The starting design is a nanobody that sits against a mostly helical surface of a structural protein from Desulfonatronum sp. SC1.

Target sequence: MHQNNTDGIFEQFSTFEYGLRAMIKQVKTDIDKGHNSIAKLISKYAPSKENTTENYIKYVAAQTGIDRNAGLVSTKTALRNLIKAMVRFENGQNYPVSDKQFEEAYKLL

Starting nanobody: EVQLVESGGGLVQPGGSLRLSCAASGFTFRFFTMAWFRQAPGKEREFVAESDRDGDTDYGASVVGRFTMSRDDSKNTVYLQMNSLRAEDTAVYYCAAFTFGPEKPFRAYWGQGTLVTVSS

Modelled complex:
């Protein structure tokens, strides 16, 4: 019998899934409100105190194959590709977003 | 250090109202998605409400139309106005803050919870 509730209270609430949901919703809303290019969108999330905003924009454009000024749409497939690139930049680590994780978070919208 | 402190829970009769508060410190909450979740005994945690960084709100299907989330920037506080309460709303209510951005991984910050009991 497992009962490690204090160690897992954070993980029991599935913080990654709800955090990813919050990101998806924010990104979709911002695209729909007119932050509808990689350059516009990233500039909102990486404000001027972040001196690597340009690197973030270039990274996401390269990863998605979308020109930094091209119009973005907020379809599920477009959001998946965009958000996976953004999280890869942000985490800089071995924890990418899988398609399954995206699907599970998207269902919670 | 980020801290979230919920208050306003208590015992209320069906059909009644309560207003929950969550006082935040250690961050500027307008850069975070703020949310309310609840957990009834023996059940999984349920999404209740959220306010994104622009102040736009969204609600869980079980509470839409009855609950309203709002914020007071001068007090770094978010609120949950709960109207038309039902026995099924009995739970511990948790305030949460979610971040994303180039300098931080996904993180959740949680309060300790405030108990709401809806009973005759």

Every structure and effect described here is computed, and none is measured. Numbering runs sequentially along each chain, without an antibody numbering scheme.

The nanobody's CDR3 loop supplies most of the hydrophobic contact. Its F106 nestles among target F16, G19, L20, M23 and V87, while its F98, F100 and P102 cover neighboring patches. CDR2 supplies charge, with E50, D54 and D56 forming salt bridges to basic target side chains. Each mutant is built from and compared with the parent, meaning the best design so far, and all edits are in the nanobody.

What does R53→S + G101→K do?

Result: The pair is computed to be unfavorable. In the parent, R53 in CDR2 only grazes the target, while the backbone of G101 in CDR3 hydrogen-bonds to target E90. Lysine may not fit where glycine does, but the mutant has no reliable pose to confirm this.

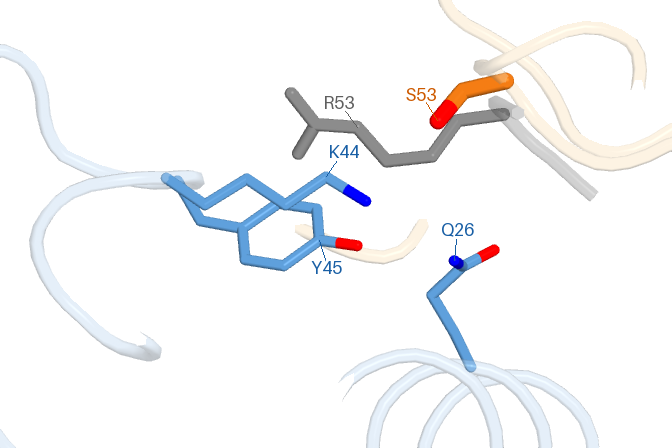
R53→S near target Q26, K44 and Y45, with the old side chain gray, the new one orange and target residues blue. These views use one predicted model apiece and draw its polar contacts as dashes; the text goes by what most predictions agree on, which may be fewer bonds.

How does D52→G + F106→Y fare?

Result: It is a predicted loss, and the nanobody cannot be placed with confidence. D52 in CDR2 has little contact to give up. The hydroxyl added at 106 may be poorly suited to the largely nonpolar pocket around target M23 and V87.

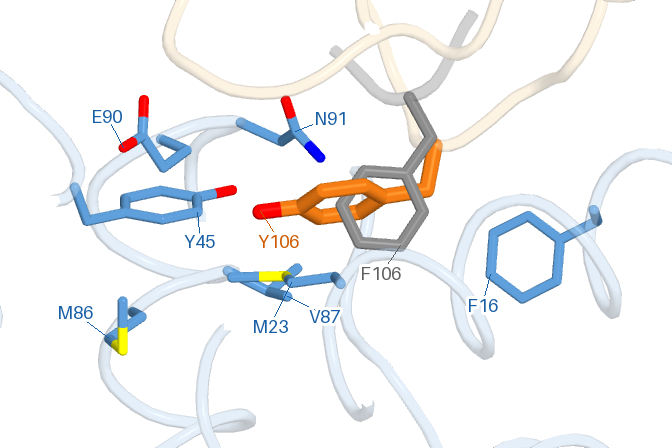
F106→Y among target F16, M23, V87 and E90.

What about D56→E + F100→S + G101→L?

Result: The predicted effect is about neutral, so the parent stays. E56 keeps the salt bridge to target K33. S100 gives up the ring's packing but touches target A22 and makes a backbone hydrogen bond to target Y45. L101 packs against that tyrosine while losing the bond to target E90. New contacts in a shifted pose may offset the losses.

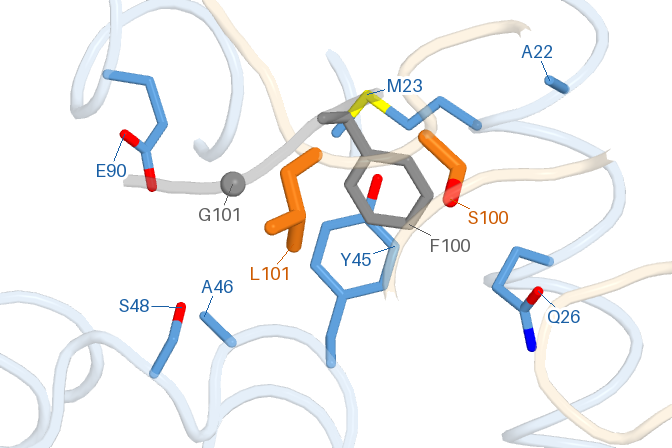
F100→S + G101→L beside target A22, M23, Y45 and E90.

What happens with D58→E + G101→L?

Result: These edits are expected to hurt. They lengthen a CDR2 acid that rests against target K25 and replace the glycine bonded to target E90. No dependable pose emerges, so the cause is unclear.

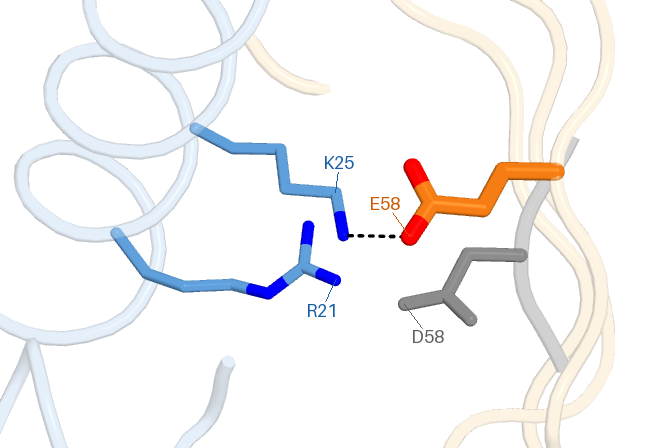
D58→E near target R21 and K25.

Does F98→Y + P102→H, both in CDR3, change things?

Result: Little change is predicted, and the parent is kept. Y98 holds on to target Y18 and A22 and adds G19, but H102 loses proline's packing against target A46 and Y56. As the pose moves, nanobody F106 also slips away from target M23 and V87.

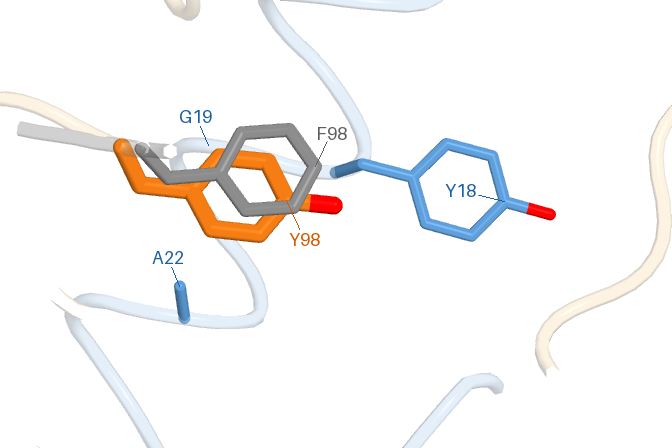
F98→Y against target Y18, G19 and A22.

What comes of R53→K + D54→G in CDR2?

Result: The predicted effect is negative, with no trustworthy pose. Lysine preserves the charge at 53. Glycine removes an acid lying uncomfortably near target D30, but also its salt bridge to target K44, and may make the loop floppier.

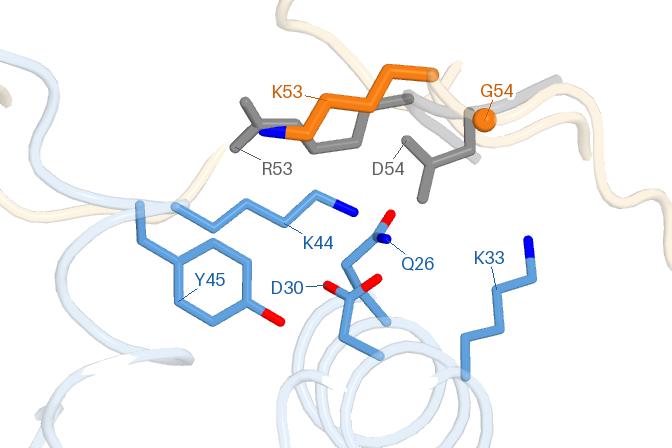
R53→K + D54→G laid onto the parent's pose, near target Q26, D30 and K44.

And D52→R + R107→L?

Result: This mutant is predicted to destabilize the complex, and its placement is uncertain. In the parent, D52 only brushes target Q26 and T29, and R107 in CDR3 skims target T15. Such light contacts do not explain the loss.

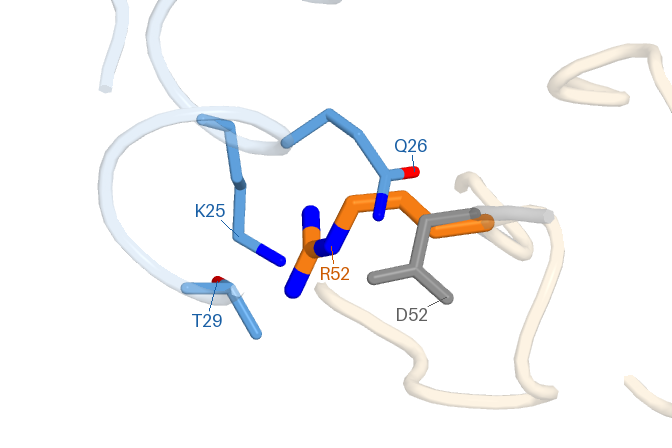
D52→R laid onto the parent's pose, near target K25, Q26 and T29.

How does CDR3 take F100→E + P105→L?

Result: The change is computed to be unfavorable, again without a settled pose. P105 hardly reaches the target, whereas F100 lies against target M23, Q26 and Y45. Burying a carboxylate in that partly hydrophobic patch is plausibly costly.

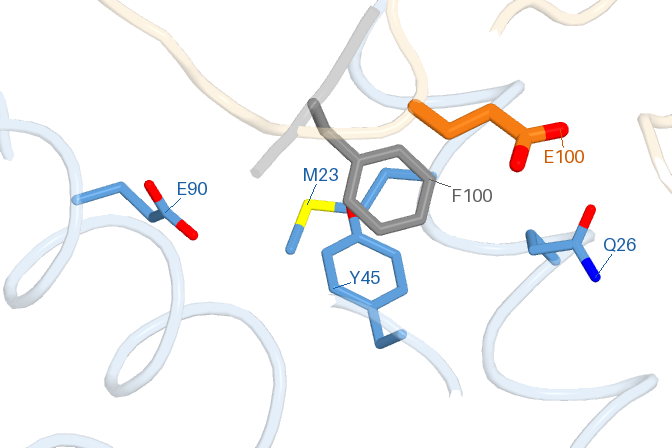
F100→E near target M23, Q26, Y45 and E90.

What does F32→A + P105→R do?

Result: It brings a large predicted gain and becomes the parent. Where proline merely grazes target N91, R105 packs against target E90 and hydrogen-bonds to its backbone. The pose shifts, adding hydrogen bonds from the nanobody's F106 backbone to target E90 and from its R107 to target N91. Position 32 in CDR1 makes no steady contact either way, so arginine's reach is the more visible explanation, though alanine may contribute indirectly.

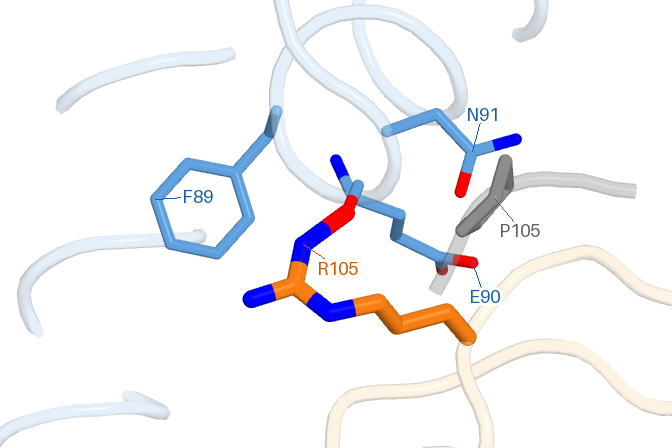
P105→R beside target F89, E90 and N91, with the old binder laid onto the new pose.

What follows from G101→K + R105→N?

Result: A large loss is predicted. Both positions give up their hydrogen bonds to target E90, and the short asparagine only skims the surface. The nanobody shifts, its framework picking up target F10 while F98, F100 and P102 each shed a contact. The bonds to target E90 may help hold CDR3 in place.

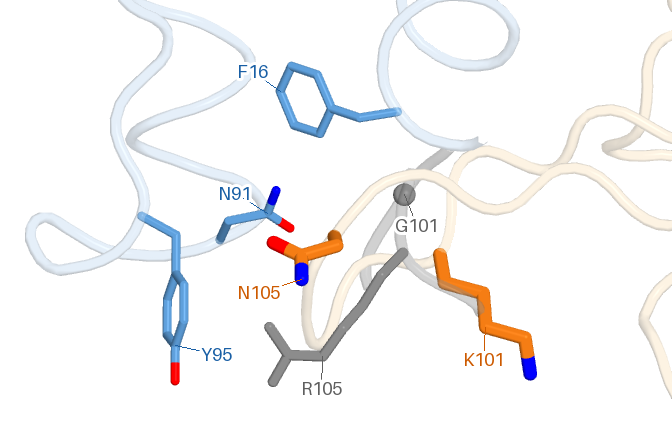
G101→K + R105→N with target F16, N91 and Y95, the old binder laid onto the new pose.

How does F31→L + D54→E + F106→R fare?

Result: It is predicted to destabilize the complex severely. R106 loses the hydrophobic pocket along with the backbone bonds to target E90 and N91, probably because a charge is hard to bury there. L31 in CDR1 also lets go of target P47, and E54 keeps the salt bridge to target K44 but not to K33.

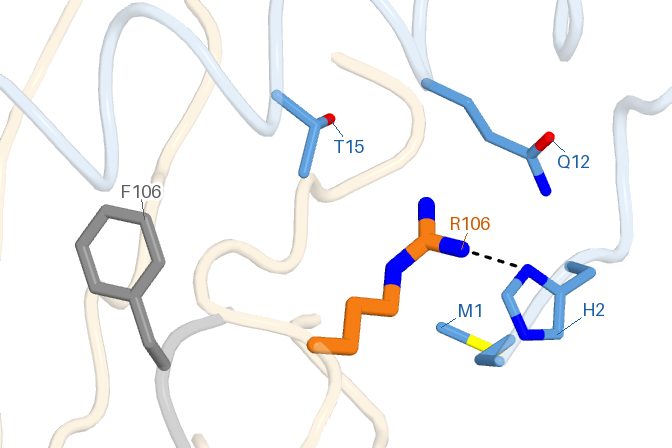
F106→R with target M1, H2, Q12 and T15, the old binder laid onto the new pose.

What about F31→V + K104→H?

Result: The pair is expected to help, and both edits carry forward. V31 loses the contact with target P47, position 104 in CDR3 has no steady partner before or after, and nanobody R53 drops a backbone bond to target Q26. The contacts do not account for this gain.

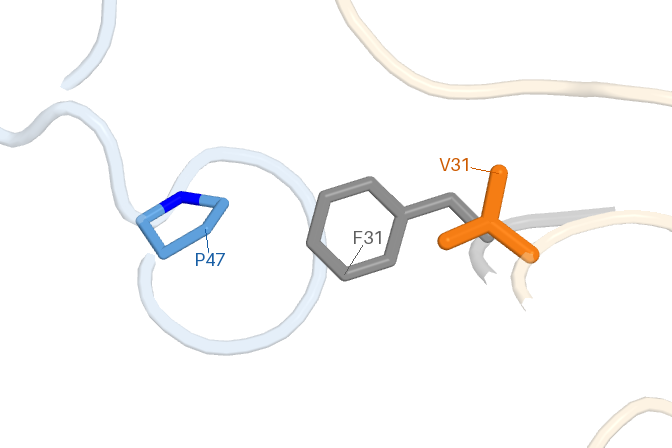
F31→V near target P47.

What happens with two added hydroxyls, F100→Y + F106→Y?

Result: The predicted effect is strongly negative. Y100 loses target V27 and Y45. Y106 stays in its pocket and even hydrogen-bonds to the backbone of target F16 and L20, but nanobody R105 and R107 lose their contacts with target E90 and N91. The new bonds may not repay the cost of burying polar groups.

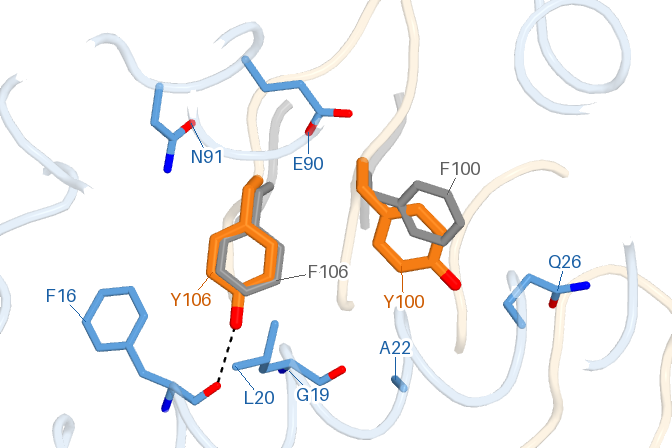
F100→Y + F106→Y among target F16, L20, Q26 and E90.

Where does F100→L + R105→H lead?

Result: It leads to a predicted loss. Leucine keeps target M23 and Y45 but no longer reaches Q26 or V27, suggesting it underfills the site. H105 trades packing against target E90 for a hydrogen bond to that residue's backbone.

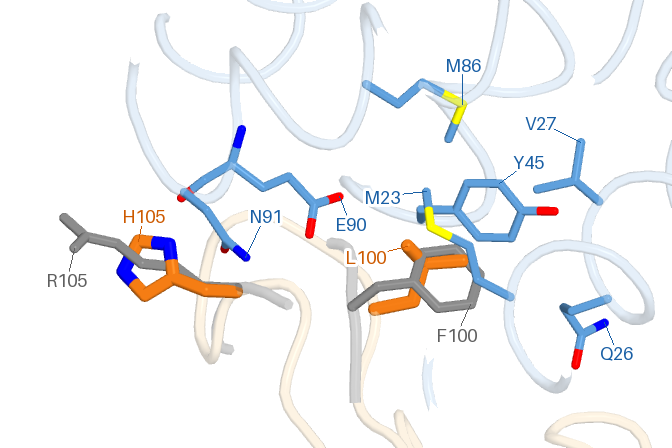
F100→L + R105→H near target M23, Q26, V27, Y45 and E90.

Does T33→L + D56→E + P102→M make a difference?

Result: It is computed to be roughly neutral and is not carried forward. L33 in CDR1 adds target Q26, and position 56 remains without a steady partner. M102 gains a backbone-to-backbone bond with target Y45 and spreads onto target F89 and E90. More contact need not mean better predicted binding.

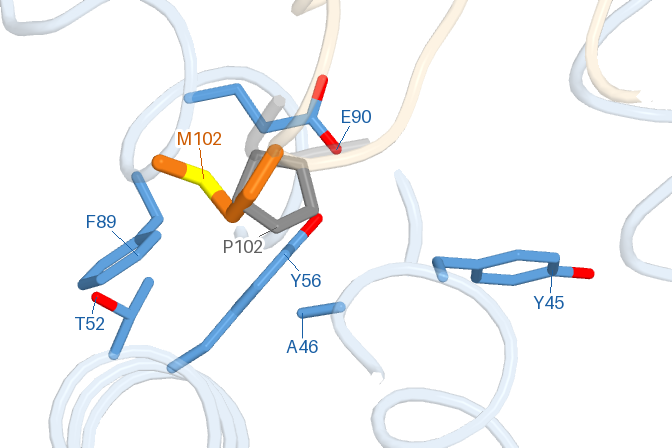
P102→M among target Y45, A46, T52, Y56, F89 and E90.

How about F98→L + A108→Y, at opposite ends of CDR3?

Result: The prediction is essentially unchanged, so the parent stays. L98 lets go of target Y18, while Y108 exchanges a backbone bond with target G8 for packing against target F10, Y18 and G19. In the shifted pose, one ring may make up for the other.

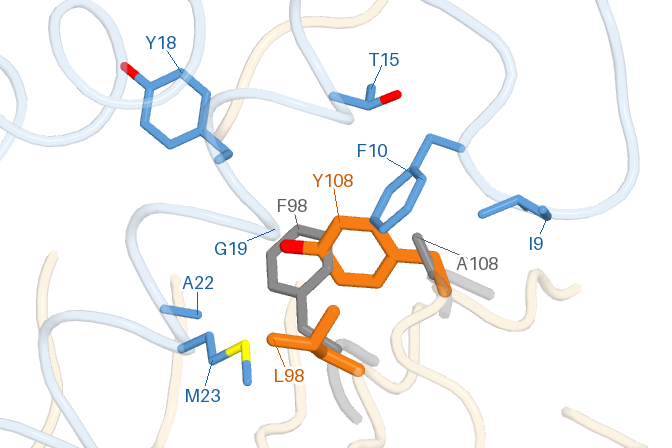
F98→L + A108→Y beside target F10, Y18, G19 and A22.

What does D54→Q + F100→V do?

Result: It is expected to hurt badly. Neutral Q54 forfeits the salt bridge to target K33 and the hydrogen bond to target Q26. The small valine falls short of target Q26 and V27. Either loss could matter, or both.

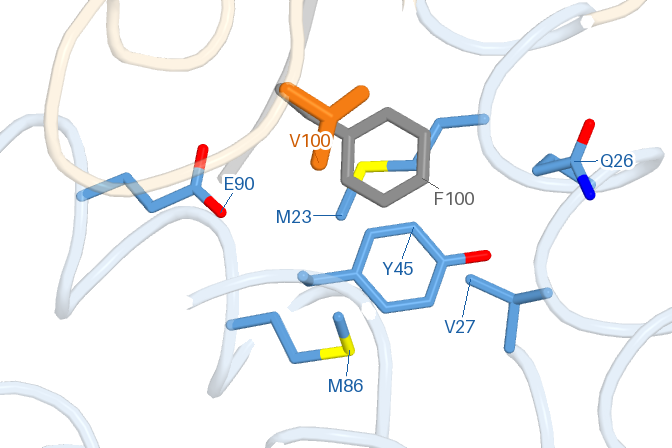
F100→V near target M23, Q26, V27 and Y45.

And F100→I + A108→I?

Result: The pair is computed to be unfavorable. Like leucine and valine, I100 misses target Q26 and V27. I108 packs against target T15 and G19 in place of the backbone bond to G8, and in the shifted pose nanobody R107 loses its bond to target N91.

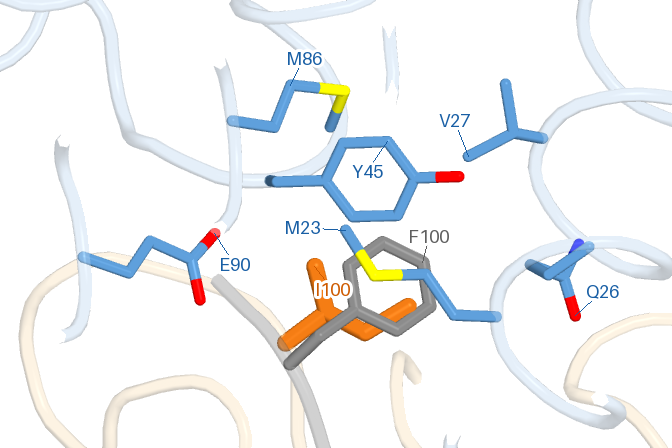
F100→I near target M23, Q26, V27 and Y45.

What comes of E50→Y + D56→N + P102→V?

Result: These edits are predicted to stabilize the complex and are kept. Y50 gives up salt bridges to target R21 and K25 to lie against target Y18, R21 and A22, hydrogen-bonding to the Y18 backbone. N56 only grazes target T29. V102 retains proline's packing and, having the backbone NH that proline lacks, can pair with the backbone of target Y45. Nanobody R53 gains a salt bridge to target D30 but nears the like charge of K44, and nanobody F100 swaps target Q26 and V27 for A22. Since M102 makes a similar backbone bond in a neutral mutant, Y50 is a plausible contributor, though no edit is isolated.

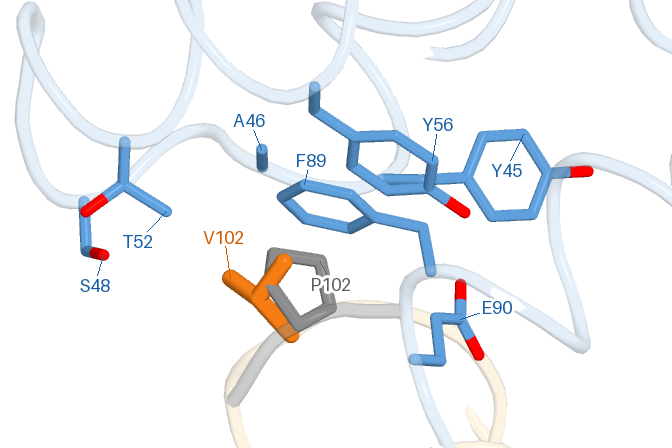
P102→V among target Y45, A46, T52 and Y56.

The best design overall carries F31→V + F32→A + E50→Y + D56→N + P102→V + K104→H + P105→R. It shows a large predicted gain over the start, with a confidently modelled interface.

Final sequence: EVQLVESGGGLVQPGGSLRLSCAASGFTFRVATMAWFRQAPGKEREFVAYSDRDGNTDYGASVVGRFTMSRDDSKNTVYLQMNSLRAEDTAVYYCAAFTFGVEHRFRAYWGQGTLVTVSS

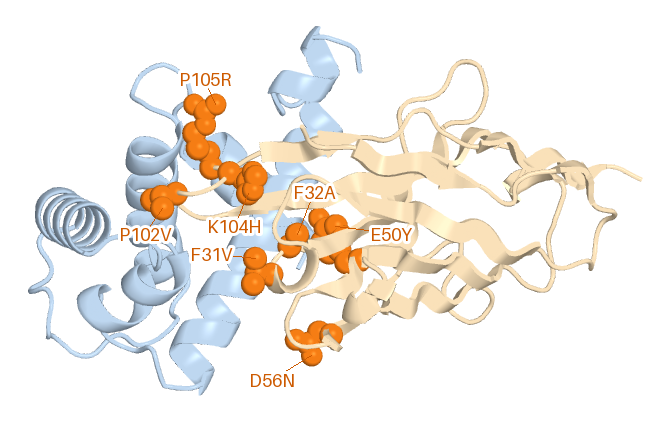
The final complex, with the target pale blue, the nanobody pale orange and side chains that differ from the start as orange spheres.

So what does this target want from a binder? The predictions favor a hydrophobic CDR3 core, with phenylalanine at 106 in the pocket lined by target F16, L20, M23 and V87, and another at 100 against target M23 and Y45. Around that core they favor glycine at 101 and arginine at 105, both engaging target E90, and a nonpolar residue such as valine at 102. In CDR2, the favored design sets tyrosine at 50 against the target helix bearing Y18 and A22, and keeps aspartate at 54 for target Q26 and K33.

Because edits always come in groups, the advice on each position is an inference. The predictions argue against tyrosine or a charged residue at 100 or 106, lysine at 101, and removing the acid at 54. Smaller aliphatic side chains at 100 also accompany losses, and serine breaks even there only alongside other edits and a shifted pose. Positions 33, 56, 98 and 102 look more tolerant of change.